Designing a minibinder against a bacterial VOC domain-containing protein

Target sequence: MEKKVVNWMEVNSPNAAEAFAFYSAVFGWTKSEVDMGEMGMYTMLHEAGKEEPFAGIMEMKGPDWEGIPPHWMTYFHTDDINSSCDKIKAAGGNIHHGPFEIPGTGMIAVCSDAHGAHFSLHQPTPQ

Starting binder sequence: PTLEQAQRMLRRLYRMLKRLMRSPKPPSQATLDRVERMLDEVGADIQELQDAGEDDPNDIIVAYKQLWFLYKMLFYVIWKHSQ

Modelled complex:
């Protein structure tokens, strides 16, 4: 398994189609989509010519999302999420949620650094 | 568990998380822990259904994507109240 610095990124946008058009025009990314029924469509972003997605677009459509500005969330790779969480806390950061396991995905923790910049950790499921 | 039961739980969690998103008050830690436990339980059910191999694989894939989306909704409930 190739070790990455960033395992996933997700842009949270009020309009997924417009967000895709923007990033596709700038970077040439392509998409695939997953129909989640009542939960809407999840857009997966690909480097041109790559089968594996590297990022997603989460659509923040409607009043349920008021108060959450559009933003990117970065999921940084870790081989040992518990050790990483300990280091974050020791360095003056915060663990806001997790670590928790998402079946099929691995372990996730939602964090911030000492200045409040949010990021996430991802420990992939071992293969 | 059956696929229909897992799908029903995913829809229930979606409605719960939407309600938490709309709330002006931060959810209690007990509420967040309960939602996470429910997500963990349905995730285990989806894994069991996948291992059994009796359902349409595409329906299992969609269920996993729905589960991922709901975990991310939980993150945004938390993020909204953390500044």
């Amino acid at each position: 398994m190739e070790k990455k610095v960033v395992n996933w990124m997700e842009v949270n946008s009020p309009n997924a189609a417009e967000a895709f058009a923007f990033y596709s025009a700038v970077f040439g990314w392509t998409k695939s989509e997953v129909d989640m029924g009542e939960m809407g469509m999840y857009t997966m972003l690909h480097e041109a010519g790559k089968e594996e997605p590297f990022a997603g677009i989460m659509e923040m459509k409607g009043p349920d999302w008021e108060g959450i500005p559009p933003h990117w969330m970065t999921y940084f790779h870790t081989d040992d999420i518990n050790s990483s969480c300990d280091k974050i806390k020791a360095a003056g950061g915060n663990i806001h949620h997790g670590p928790f396991e998402i079946p099929g995905t691995g372990m996730i923790a939602v964090c911030s650094d000492a200045h409040g910049a949010h990021f996430s950790l991802h420990q992939p499921t071992p293969q | 568990p059956t696929l229909e039961q897992a799908q029903r739980m995913l829809r229930r969690l979606y409605r719960m998380l939407k309600r938490l998103m709309r709330s002006p008050k931060p959810p209690s830690q007990a509420t967040l822990d309960r939602v996470e436990r429910m997500l963990d339980e349905v995730g285990a059910d989806i894994q069991e259904l996948q291992d059994a191999g009796e359902d349409d694989p595409n329906d299992i894939i969609v269920a996993y994507k729905q589960l991922w989306f709901l975990y991310k909704m939980l993150f945004y409930v938390i993020w909204k109240h953390s500044q």

All structures and effects described here come from computation, not from experiment.

1. What verdict would you give the binder substitutions tyrosine 14 to phenylalanine and leucine 70 to lysine? Very unfavourable; predicted binding falls sharply. In the starting design, our first template, Tyr14 rests against target Glu38 and Met39, and Leu70 also meets that methionine. The variant cannot be placed reliably on the target, so its contacts are unknown. A charge beside methionine may be costly, but either substitution could be responsible.

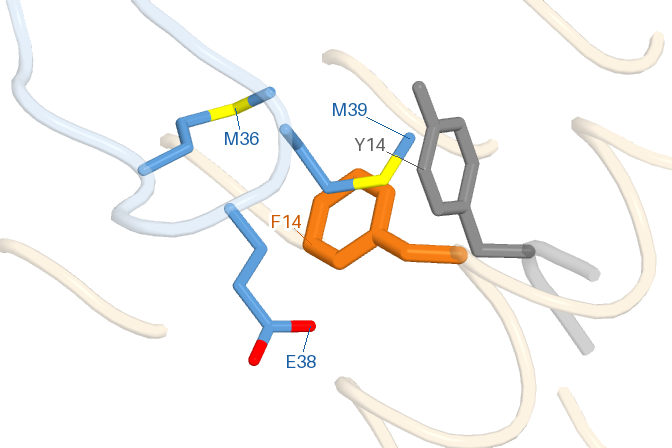
Binder tyrosine 14 to phenylalanine, with the old side chain in gray, the new one in orange, and target Met36, Glu38 and Met39 in blue. Only one of the repeated predictions is pictured each time, with dashes for its possible hydrogen bonds; the text goes by what most predictions agree on, which may be fewer bonds.

2. Is predicted binding worse or better with tyrosine 14 to leucine and leucine 70 to phenylalanine? Much worse, and again no dependable arrangement emerges. Both new side chains are hydrophobic, which suggests that greasiness alone does not satisfy the patch around target Glu38 and Met39. Shape may matter as well.

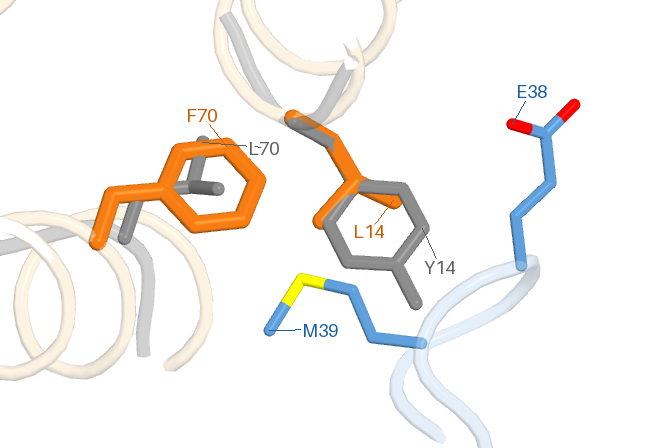
Binder tyrosine 14 to leucine and leucine 70 to phenylalanine, with target Glu38 and Met39.

3. What would you predict for complex formation with leucine 67 to isoleucine? It is predicted to be favoured, and this variant becomes the template. Leu67, in the binder's third helix, lies against target Pro103, whereas Ile67 only grazes target Ile102. That hardly explains a gain. Branching nearer the backbone may shift how the helix sits, since binder Lys65 and Trp68 now reach target Tyr42, although some contacts elsewhere disappear.

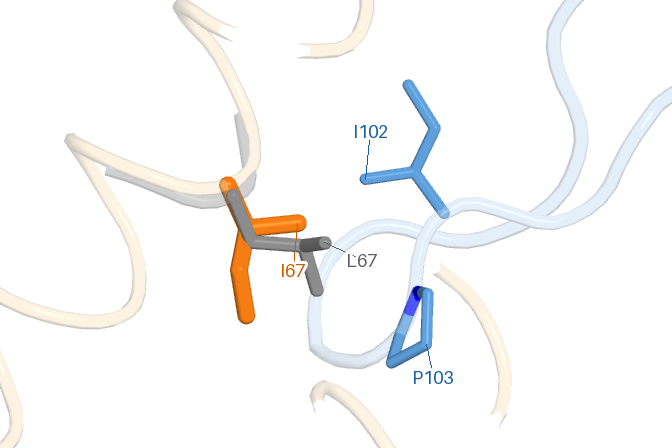
Binder leucine 67 to isoleucine, with target Ile102 and Pro103.

4. Does a variant with glutamine 66 to glutamate and phenylalanine 69 to leucine gain or lose predicted affinity? It loses affinity in the model. Binder Gln66 hydrogen-bonds to the backbone of target Met36. Glutamate stays close but drops that bond, probably because it has no amide hydrogen to donate. Leu69 meets the same target residues as the ring it replaces: Met36, Met39, Met58 and Trp65. The missing bond is a plausible cause, but the two effects cannot be separated.

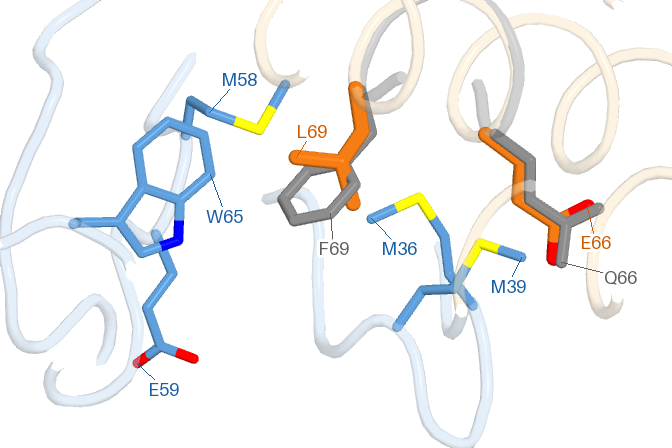
Binder phenylalanine 69 to leucine and glutamine 66 to glutamate, with target Met36, Met39, Met58 and Trp65.

5. Might a variant with valine 62 to leucine and phenylalanine 69 to methionine be expected to bind more poorly? Yes, far poorer binding is expected. Binder Val62 skims target Val34, Asp35 and Met36, while the larger leucine settles on Met36. Binder Met69 keeps the target's methionines but loses its Trp65, and binder Lys65 leaves target Met36 and Tyr42. The pair may disturb the local fit, though these modest shifts do not explain so large a drop.

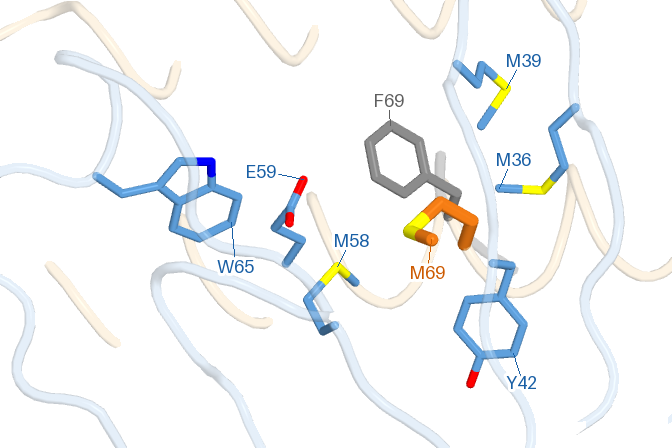
Binder phenylalanine 69 to methionine, with target Met36, Met39, Tyr42, Met58 and Trp65.

6. With tyrosine 14 to tryptophan and methionine 21 to asparagine, is the variant predicted to bind more tightly than the template? No, less tightly. Both positions lie in the binder's first helix. Tryptophan still covers target Glu38 and Met39 but lacks the tyrosine's hydrogen bond to the Glu38 backbone. Asn21 trades packing against target Asp64 and Trp65 for a bond to the Asp64 backbone, which may not repay the lost nonpolar contact.

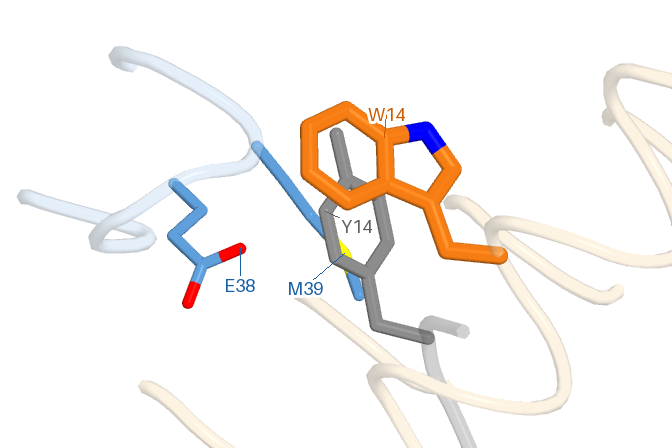
Binder tyrosine 14 to tryptophan, with target Glu38 and Met39.

7. How would you judge tyrosine 64 to isoleucine together with leucine 74 to methionine? Favourable; computed binding goes up, and both enter the template. Ile64 keeps the tyrosine's contact with target Pro103, and the longer Met74 lies against target His97, which leucine only brushed. Binder Ile46 and Ile67 also join in around Pro103, while binder Gln47 hydrogen-bonds to the backbone of target Gly104. A smaller residue at 64 may let this loop nestle closer, but the credit belongs to the pair.

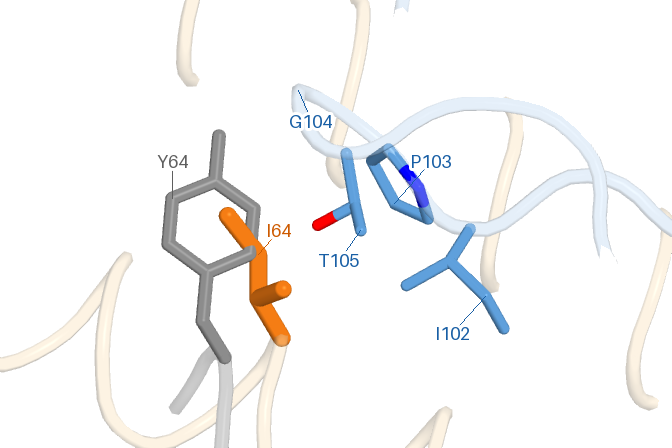
Binder tyrosine 64 to isoleucine, with target Ile102, Pro103, Gly104 and Thr105.

8. Is modelled binding worse or better with arginine 15 to tyrosine and methionine 21 to phenylalanine? Neither; it is about the same, and the template stays. Tyr15 replaces a salt bridge to target Glu38 with a hydrogen bond and packing, while binder Arg11 takes over the charge pairing, perhaps compensating. Phe21 keeps target Asp64 and Trp65 and adds Ile68, with no net benefit to the variant.

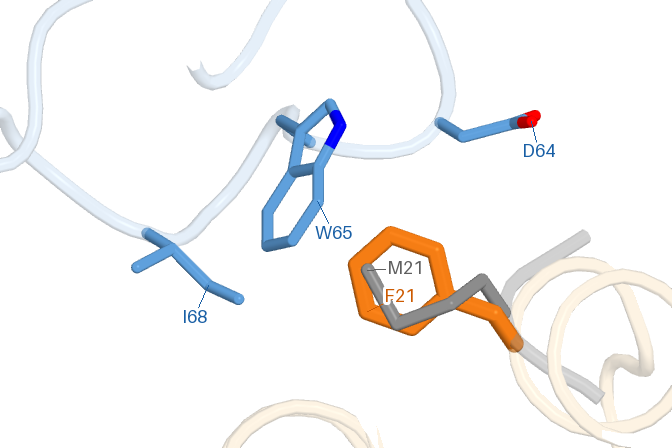
Binder methionine 21 to phenylalanine, with target Asp64, Trp65 and Ile68.

9. Can you predict how methionine 21 to leucine and phenylalanine 75 to alanine affect complex formation? It is predicted to be disfavoured. Leu21 preserves the contacts with target Asp64 and Trp65. Binder Phe75, however, sits on His96, Val110 and His118 in the target's strands, and alanine scarcely reaches that surface. Removing the ring probably leaves a hollow unfilled.

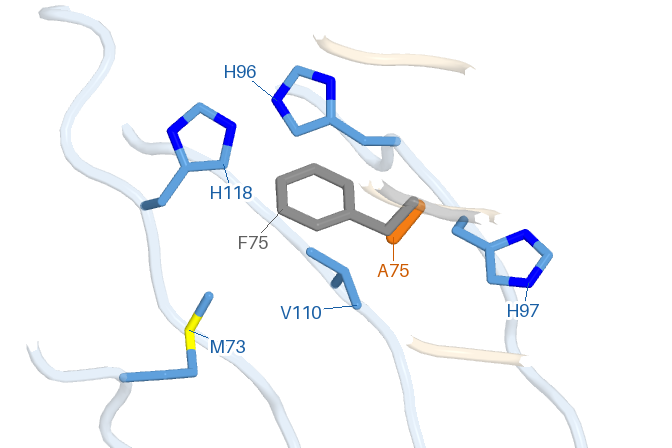
Binder phenylalanine 75 to alanine, with target Met73, His96, His97, Val110 and His118.

10. Is predicted affinity gained or lost with phenylalanine 69 to lysine and tyrosine 71 to histidine? Neither; it is essentially unchanged, so the template stands. Lysine's long hydrocarbon stem can lie along target Met36, Met39 and Met58 as the ring does, and Lys69 also hydrogen-bonds to the backbone of target Met39 and Glu59. That may be why a charge is tolerated here. His71 retains the tyrosine's target neighbours, His97, Phe100 and Ile102.

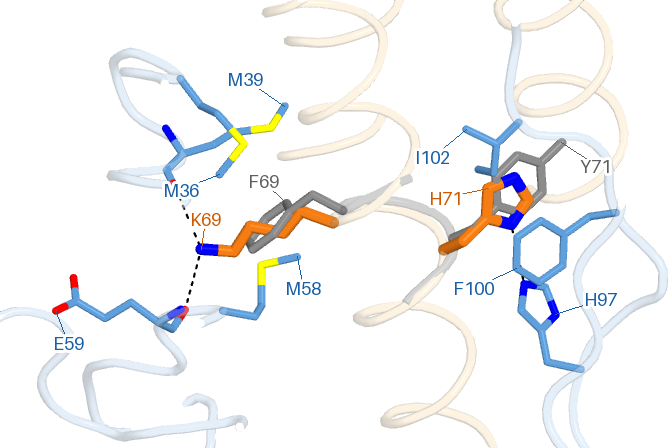
Binder phenylalanine 69 to lysine and tyrosine 71 to histidine, with target Met36, Met39, Met58, Glu59, His97, Phe100 and Ile102.

11. Would you expect poorer binding from isoleucine 61 to glutamine and isoleucine 67 to leucine? No; predicted binding is similar, and neither is kept. Binder position 61 has no lasting target contact before or after. At 67, contact moves from target Pro103 to Ile102. The earlier advantage of isoleucine over leucine is not apparent here, so it may depend on the surrounding residues.

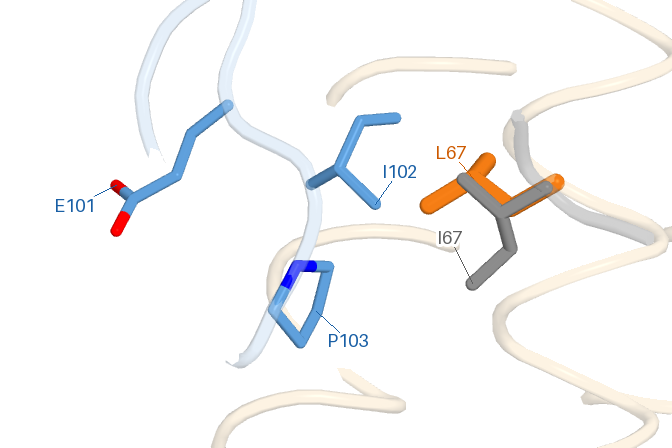
Binder isoleucine 67 to leucine, with target Glu101, Ile102 and Pro103.

12. Is a variant with methionine 21 to phenylalanine and isoleucine 67 to valine modelled to bind more tightly than the template? No, about as tightly, and the template is retained. Phe21 again extends to target Ile68, while the shorter Val67 makes only glancing contact with target Ile102 and Pro103. A small gain and loss may cancel, or both positions may simply be tolerant.

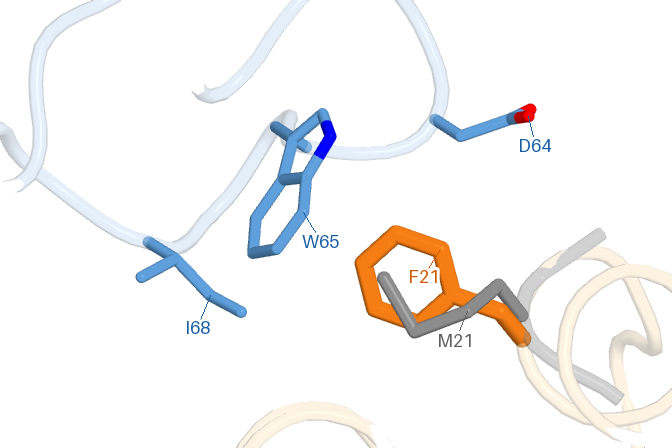
Binder methionine 21 to phenylalanine, beside target Asp64, Trp65 and Ile68.

13. What is your verdict on isoleucine 67 to valine with phenylalanine 75 to lysine? Unfavourable; predicted binding goes down. Val67 still meets target Pro103, but Lys75 keeps only target Val110, giving up His96 and His118. Since the previous variant tolerates valine, suspicion falls on position 75. As with alanine, the likely problem is the absence of a broad nonpolar ring.

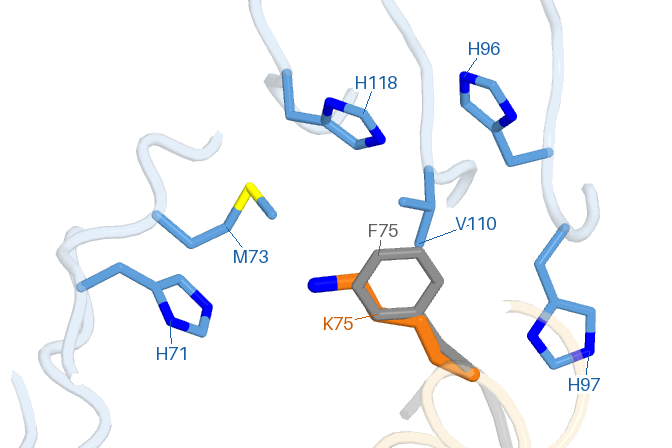
Binder phenylalanine 75 to lysine, with target Met73, His96, Val110 and His118.

14. Does computed binding get worse or better with tyrosine 14 to phenylalanine and tyrosine 76 to tryptophan? Worse. Binder Tyr76 hydrogen-bonds to target Asn12 and His71. Tryptophan stays against target Trp65, Ile68 and His71 but loses both bonds and the contact with Met58. Phe14 likewise keeps its packing while losing the bond to the backbone of target Glu38. Each substitution removes a hydroxyl, and either loss could contribute.

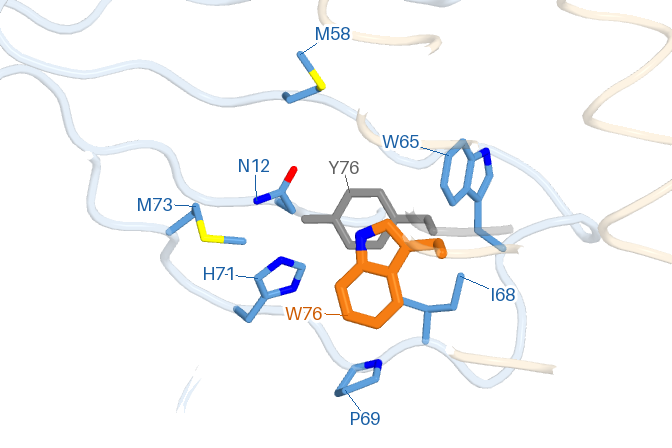
Binder tyrosine 76 to tryptophan, with target Asn12, Met58, Trp65, Ile68 and His71.

15. What do you predict for complex formation with tyrosine 71 to histidine and lysine 72 to methionine? It is predicted to be favoured, and both join the template. Binder Lys72 forms a salt bridge with target Glu10 and touches Met58. Methionine gives up the bridge and nestles among target Met58, Met73, Tyr75 and Val110, a largely nonpolar setting that may suit an uncharged chain better. His71 loses target Ile102 but adds a side-chain hydrogen bond to target His97.

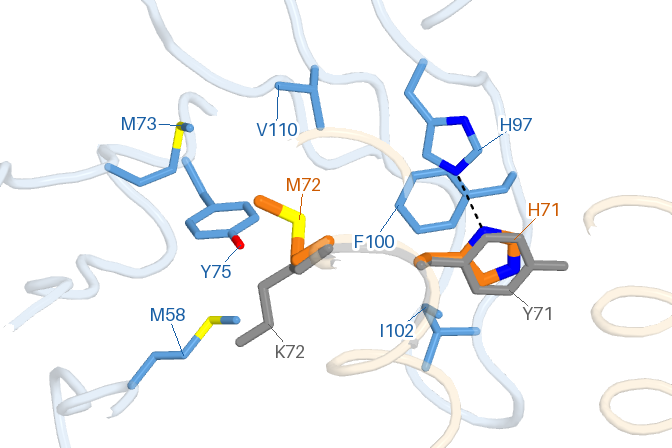
Binder lysine 72 to methionine and tyrosine 71 to histidine, with target Met58, Met73, Tyr75, His97, Phe100 and Val110.

16. Does a variant with methionine 21 to leucine and histidine 71 to tyrosine gain or lose predicted affinity? Neither; it holds about level, and the template is unchanged. Leu21 meets target Asp64 and Trp65 as methionine does. Tyr71 recovers target Ile102 and gives up the side-chain bond to target His97, keeping the backbone one. The preceding gain thus survives with Met72 and without His71, although Met72 is never tested alone.

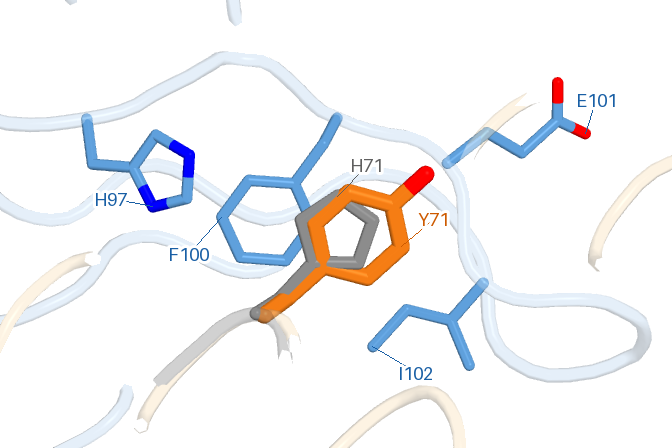
Binder histidine 71 to tyrosine, with target His97, Phe100, Glu101 and Ile102.

The best design overall is variant 15, which has a confidently modelled interface and is predicted to bind far better than the start. It carries tyrosine 64 to isoleucine, leucine 67 to isoleucine, tyrosine 71 to histidine, lysine 72 to methionine and leucine 74 to methionine.

Final binder sequence: PTLEQAQRMLRRLYRMLKRLMRSPKPPSQATLDRVERMLDEVGADIQELQDAGEDDPNDIIVAIKQIWFLHMMMFYVIWKHSQ

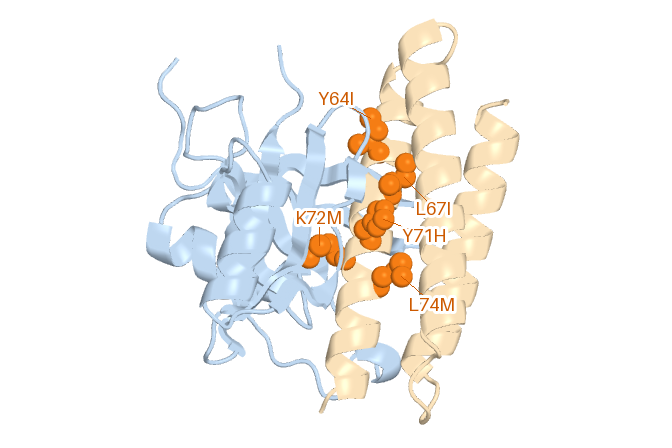
The whole final complex, with the target in pale blue, the binder in pale orange, and the side chains that differ from the start as orange spheres.

So what does this target want from a binder? The predictions favour a third helix that lays a mostly hydrophobic face across the target's strands. At its centre, binder Trp68 meets target Trp8, Tyr75, Ile102 and Ile108, alongside a flexible nonpolar methionine at binder position 72 and an aromatic ring at 75. Compact aliphatic residues at 64 and 67 suit the loop around target Pro103, while methionine at 74 and either histidine or tyrosine at 71 suit target His97. Binder Gln66 and Tyr76 supply hydrogen bonds that appear worth keeping.

Around target Met39, the predictions favour retaining binder Tyr14, Leu70 and Phe69, although lysine at 69 is tolerated in a variant where it bonds to the target's backbone. Binder position 21 accepts methionine, leucine or phenylalanine against target Trp65.

The predictions argue against alanine or lysine at binder position 75, glutamate at 66, tryptophan at 76, asparagine at 21, leucine at 62, leucine or methionine at 69, and the replacements tried at 14 and 70. Each of these warnings comes from paired substitutions, so it is firmer for the pair than for either member.